# Shaping a minibinder for ubiquitin-related modifier 1

An aspartate stands out on a loop of the target, ubiquitin-related modifier 1, where two helices of an 87-residue minibinder meet it. More acidic residues lie nearby, beside strands bearing leucine, valine and isoleucine. All structures and binding outcomes here come from computation, not measurement.

Target sequence: MKLTLEFTGGMELLFQGTKKVSVTLPEKVTTVKTLLPWIRDSLLKSKPDMFMQGDTVRPGVLVLINDADWELEGQLSYELQEGDTIVFISTLHGG

Starting binder: MEEVRRLYREVLARREEGTRLLKRVKDKEGAGRIQKTLDYKARKIGEAVERFKRENLGDPAAERELLNELRGVNAAFDVLLEKIAEQ

That aspartate is target D67. Each variant mutates the binder and is compared with the reference, the best design so far, initially the starting binder.

## The strands and the acidic patch

Binder V79, on helix 3, rests against target L64 and I89. Does V79F retain, exceed or fall short of the reference's predicted binding?

Result: It exceeds it, and V79F joins the reference. F79 touches target E6, L64 and V87, although binder K83 loses its salt bridge to E6. The ring probably covers the strands more fully.

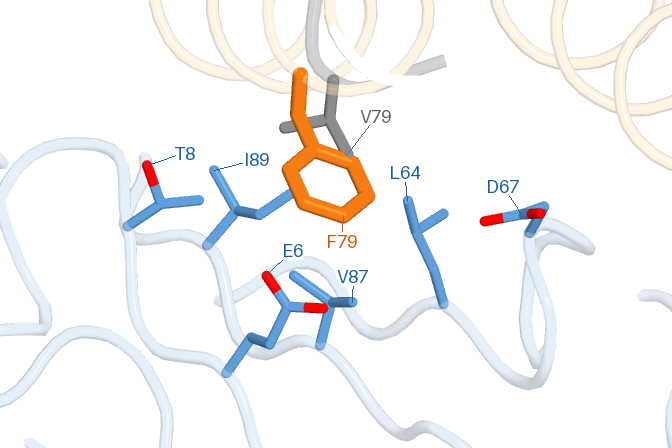
V79F near target E6, L64, V87 and I89, with the old side chain gray, the new one orange and target residues blue. Here and below, any dashes link polar atoms that lie close in one sampled model; only those that persist from model to model count as bonds in the text.

On binder helix 2, Y40 lies against target D69, E71 and L72 and hydrogen-bonds to E71, while binder K41 forms a salt bridge with D69. What is the verdict on Y40F with K41F?

Result: Predicted to be detrimental. F40 keeps its neighbors and F41 reaches target L62 and L64, but the hydrogen bond and the D69 bridge disappear. The added packing, and a new bridge from binder K44 to target E71, apparently cannot compensate.

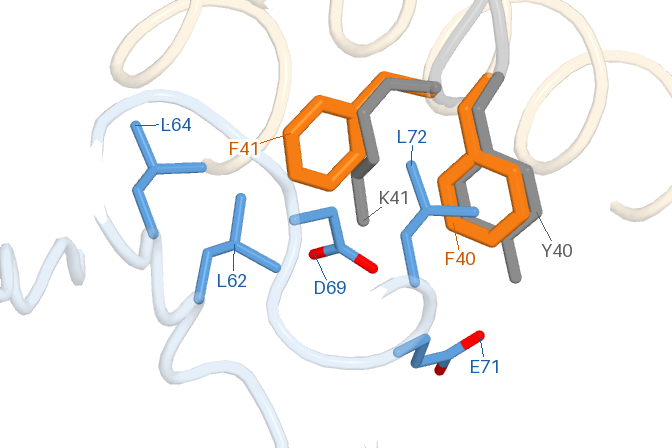
Y40F and K41F with target L62, L64, D69, E71 and L72.

On helix 3, binder G72 grazes target L62, I89 and T91, and binder A75 grazes target G9 and I89. With G72Q and A75D, does the binder hold on as well as before?

Result: No, its predicted hold is far weaker. Q72 meets target G60, L62 and T91, while D75 only brushes target T91 and H93. Polar groups may be costly beside this largely nonpolar surface, though neither mutation is tested alone.

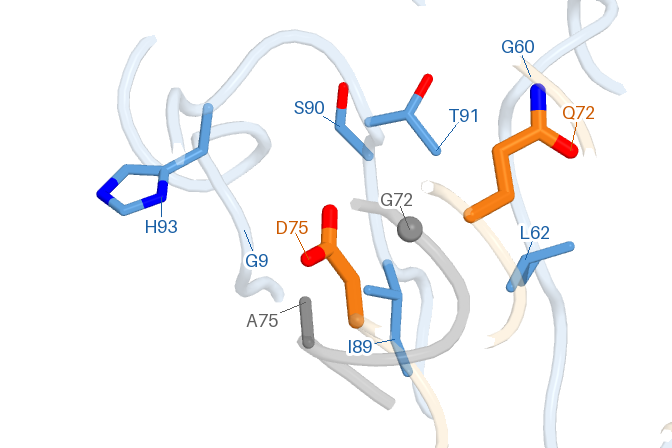
G72Q and A75D with target G9, G60, L62, I89, T91 and H93.

Binder Y40 spans target D69, E71 and L72, and binder F79 covers target E6, L64 and V87. Should we expect Y40R with F79M to keep, gain or lose binding?

Result: It is likely to lose a great deal. R40 forms salt bridges with target D69 and E71 but leaves L72, and M79 retains only V87. Losing the packing of two rings plausibly outweighs the new charge pairs.

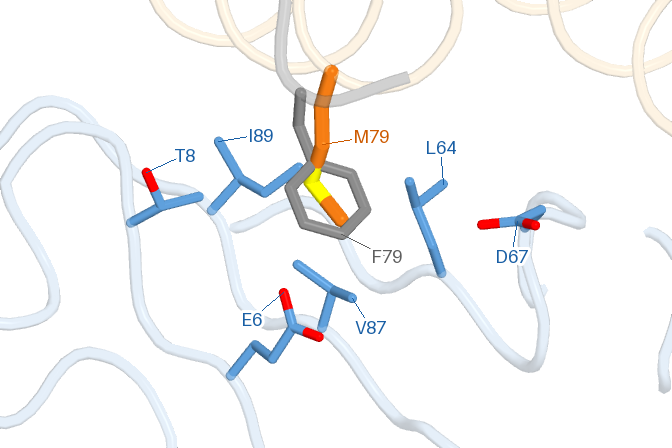
F79M with target E6, L64, V87 and I89.

## Around the aspartate loop

Binder I34, on helix 2, leans on target D67, and binder Y40 hydrogen-bonds to target E71. With I34R and Y40R, is binding tightened or loosened?

Result: Greatly loosened, by prediction. R34 pairs with target D67, and R40 with target D69 and E71. However, binder K83 loses D67, and binder R33 loses its hydrogen bond to target N66. The added charges may displace existing partners.

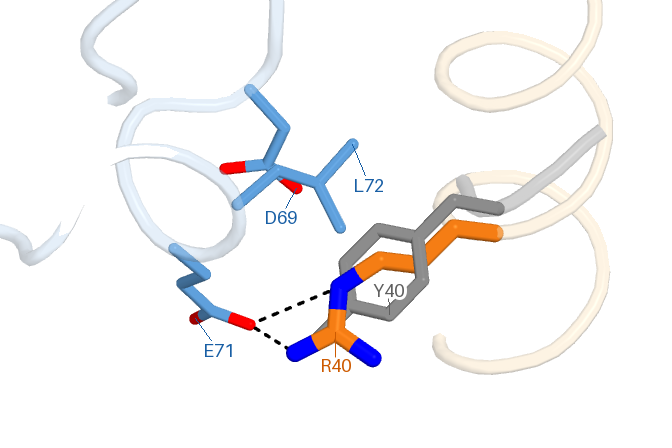
Y40R with target D69, E71 and L72.

On helix 3, binder V73 skims target L62, and binder K83 forms a salt bridge with target D67. Does V73D with K83I match, exceed or fall short of the reference?

Result: Predicted binding falls far short. The complex cannot be modelled reliably, so there are no new contacts to read. Removing D67's charge partner and placing an acid near a leucine are both plausible costs.

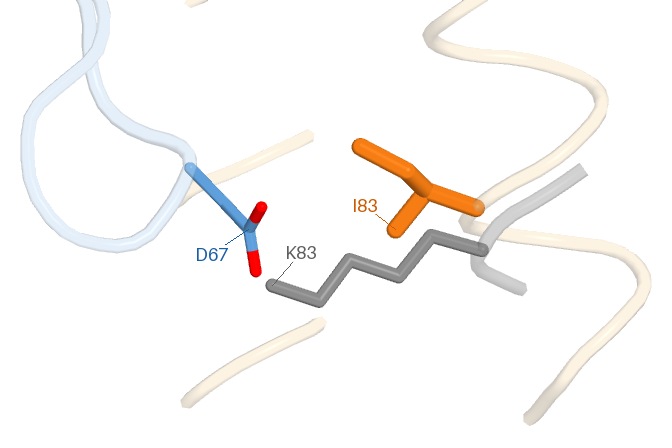
K83I with target D67.

Binder E69, on helix 3, makes no lasting target contact, whereas binder K83 pairs with target D67. What is the verdict on E69K with K83Y?

Result: Strongly detrimental in the prediction, with the binder's placement left uncertain. Tyrosine cannot replace lysine's positive charge, which may be the trouble, but E69K could also contribute.

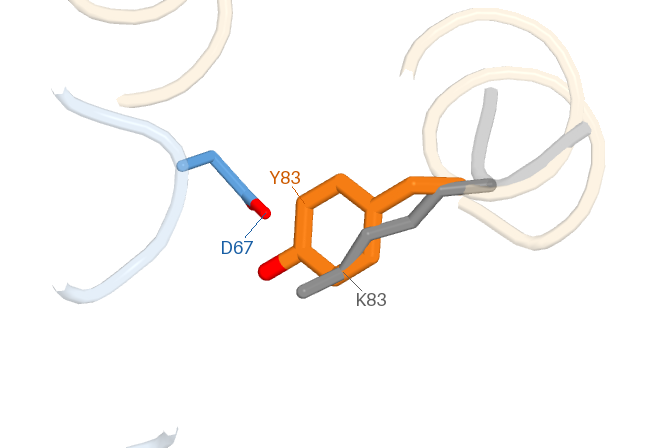
K83Y with target D67, the variant overlaid on the reference's pose.

On helix 2, binder R33 hydrogen-bonds to the target backbone at N66, and binder T37 does so at D67 and D69. Does a variant with R33S and T37F still hold on as well?

Result: No, it is expected to hold on far less well, and no dependable arrangement emerges. Serine is probably too short to reach N66, while phenylalanine puts bulk where threonine offers a hydroxyl to the loop.

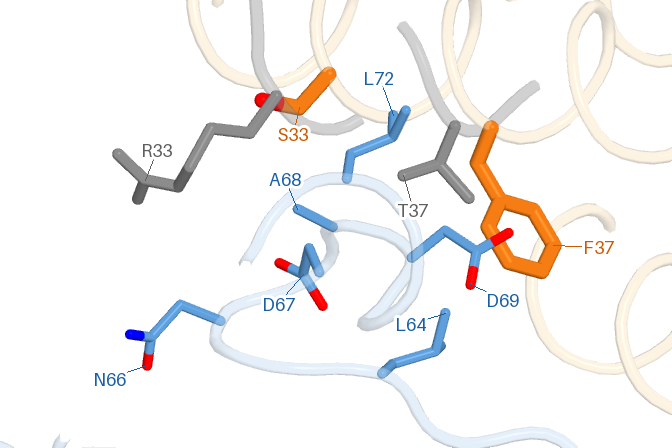
R33S and T37F with target N66, D67, A68 and D69.

Binder Y40 lies across target D69, E71 and L72, while binder K83 bridges to target D67. Is Y40K with K83R expected to keep, gain or lose binding?

Result: It is expected to lose heavily. R83 bridges to target E6 and D67, and K40 to target E71, but the ring's packing is gone. Since the D67 pairing survives, position 40 is the likelier cause.

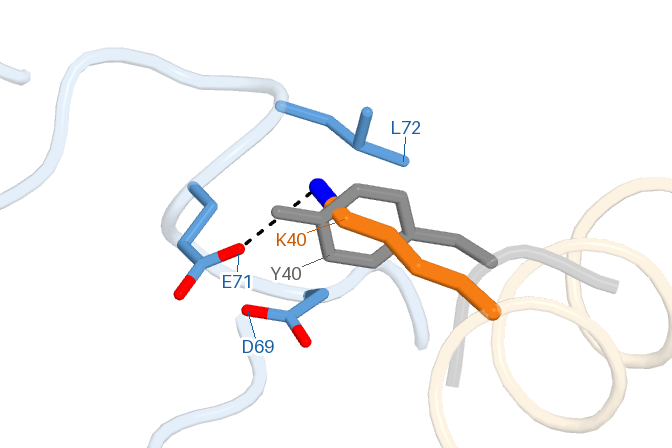
Y40K with target D69, E71 and L72.

## Where the loop meets the strands

Binder Y40 offers its hydroxyl to target E71, and binder F79 sits on target E6, L64 and V87. Do Y40F and F79V together tighten or loosen binding?

Result: They loosen it, as modelled. F40 keeps its packing without the hydrogen bond, V79 touches only target I89, and binder K83 switches its salt bridge from target D67 to E6. Valine already ranks below phenylalanine at 79, so the hydroxyl's own worth remains unclear.

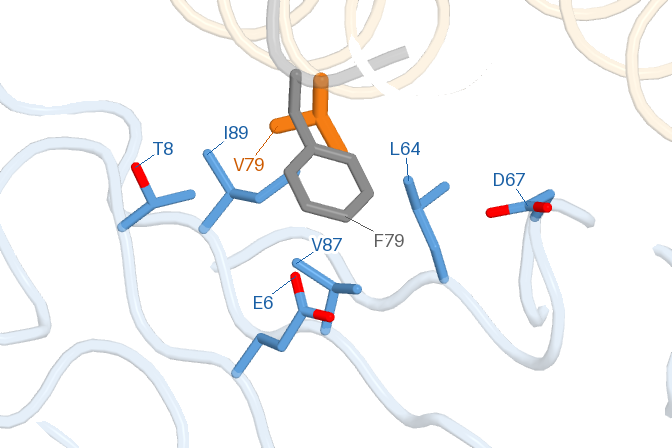
F79V with target E6, L64, D67, V87 and I89.

Binder R33 donates a hydrogen bond to the backbone of target N66. Does R33E retain, exceed or fall short of the reference's binding?

Result: It is predicted to fall short. Glutamate cannot donate that bond and sits close to target E73, so charge repulsion probably adds to the loss.

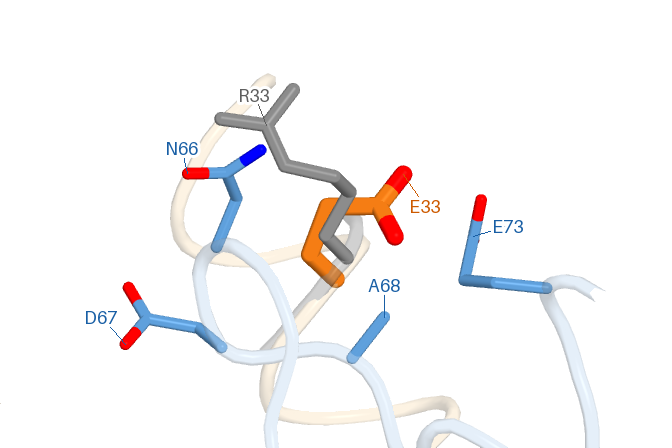
R33E with target N66, D67, A68 and E73.

Binder R33 reaches target N66, while binder A76, on helix 3, scarcely meets target L62 and I89. What is the verdict on R33K with A76L?

Result: About neutral for predicted binding, so the reference stays. K33 only grazes target N66 and D67, whereas L76 settles against target L62, L64 and I89. A gain in packing may offset the lost hydrogen bond.

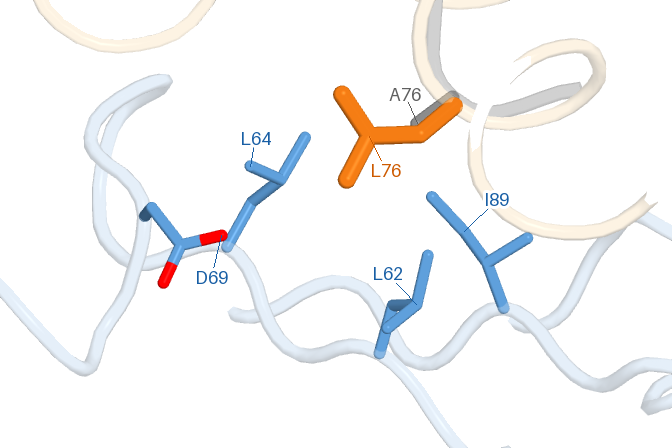
A76L with target L62, L64 and I89.

Binder F79 contacts target E6, L64 and V87. Does the F79I variant hold the target as well as before?

Result: No, its computed hold is weaker. I79 touches target T8 and I89 instead, and binder K83 regains its bridge to target E6. As with valine, a branched side chain seems to suit this spot less than a flat ring.

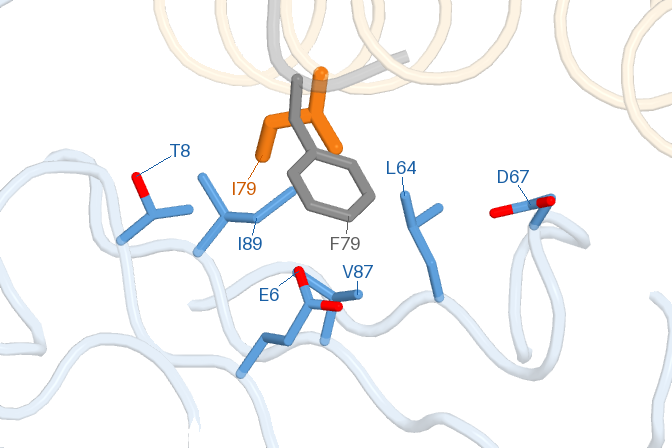
F79I with target E6, T8, L64, V87 and I89.

Binder K41 pairs with target D69, and the ring of binder F79 lies against target E6, L64 and V87. Would K41R with F79Y be expected to keep, gain or lose binding?

Result: It is expected to gain, and both mutations enter the reference. R41 bridges to target D69 and E71 and touches L62. Y79 keeps the ring contacts and adds a hydrogen bond to target E6. Each appears to extend an existing role, and either could account for the gain.

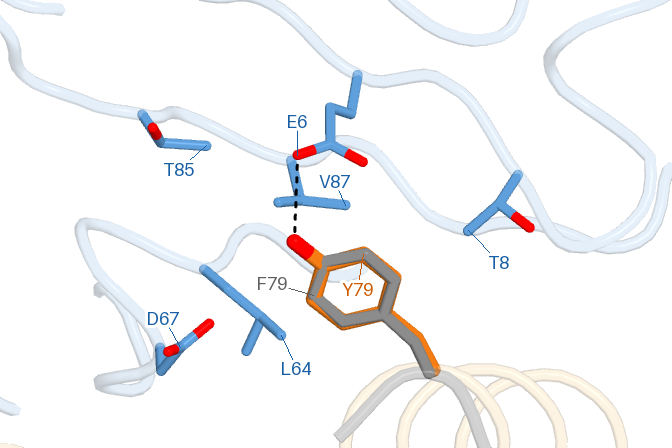
F79Y with target E6, L64 and V87.

Binder Y40 covers target D69, E71 and L72, and binder L80, on helix 3, nestles against target L64 and D67. With Y40M and L80R, is binding tightened or loosened?

Result: Much loosened, according to the prediction, which gives no trustworthy structure. Losing the ring and forcing a charge against target L64 are both possible reasons.

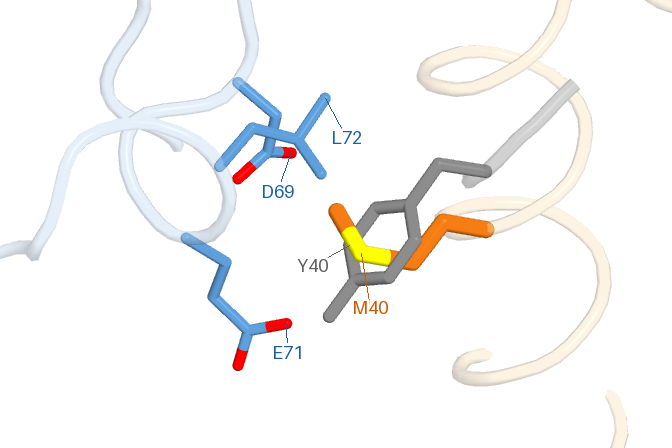
Y40M with target D69, E71 and L72.

## The nonpolar patch at target L62 and I89

Binder E17, on helix 1, has no persistent target contact, and binder G72 only just reaches target L62, I89 and T91. Does E17L with G72L retain, exceed or fall short of the reference's binding?

Result: It is predicted to exceed it, and both mutations are carried forward. Binder L72 fits against target G60, L62, I89 and S90, and binder Y79 now also reaches I89. Binder L17 still makes no regular contact, so filling the space at 72 is the likelier explanation.

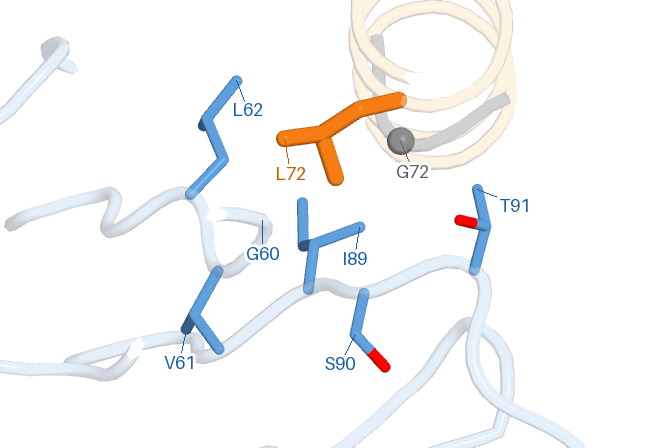
G72L with target G60, L62, I89 and S90.

Binder K44, on helix 2, forms a salt bridge with target E71, and binder L72 covers target G60, L62, I89 and S90. What is the verdict on K44A with L72G?

Result: Detrimental to predicted binding. A44 loses steady contact, and G72 merely brushes target L62 and I89. This fits a useful role for the leucine, although the lost salt bridge may share the blame.

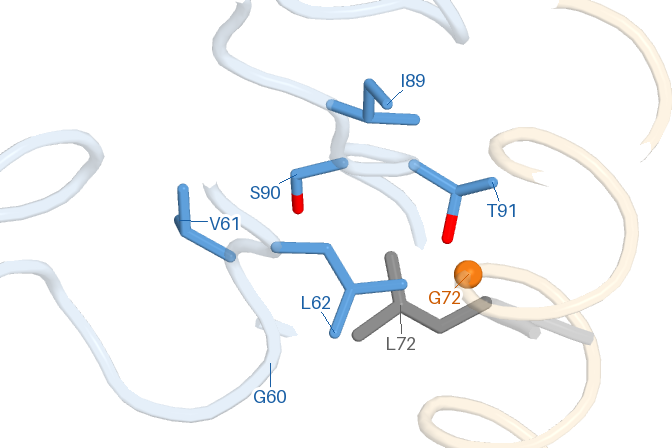
L72G with target G60, L62, I89 and S90.

## The whole interface

The best design carries E17L, K41R, G72L and V79Y relative to the start. Its predicted binding is far better, and its interface is modelled with confidence.

Final binder: MEEVRRLYREVLARRELGTRLLKRVKDKEGAGRIQKTLDYRARKIGEAVERFKRENLGDPAAERELLNELRLVNAAFDYLLEKIAEQ

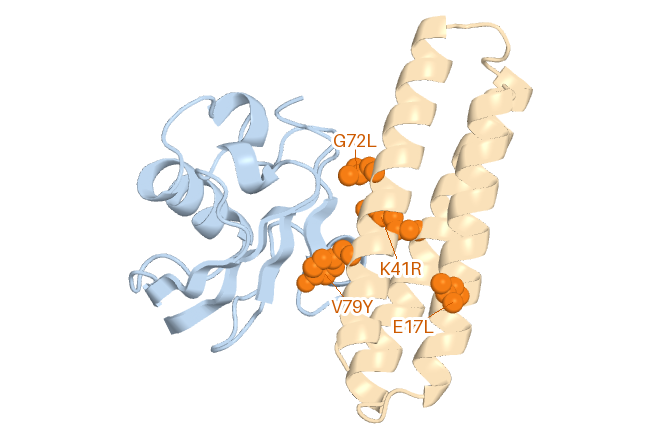
The final complex, with the target pale blue, the binder pale orange and side chains that differ from the start as orange spheres.

Over the target's strands, the predictions favor an aromatic ring at binder position 79, where phenylalanine outranks valine and isoleucine, and tyrosine can also hydrogen-bond to target E6. Leucines at binder positions 72 and 80 complete this packing, though their support comes from paired mutations.

Along the acidic loop and neighboring helix, they favor well-placed hydrogen-bond donors and positive charges. Binder R33 and T37 engage the target backbone, while binder R41, K44 and K83 pair with the target's acids. Binder I34 and Y40 supply packing, and every variant replacing Y40 ranks lower, always alongside a second mutation.

The predictions argue against acids at binder position 33 or facing the nonpolar patch, and against leaving target D67 without a charge partner. They also discourage trading packing residues for extra positive charges, even on so acidic a surface.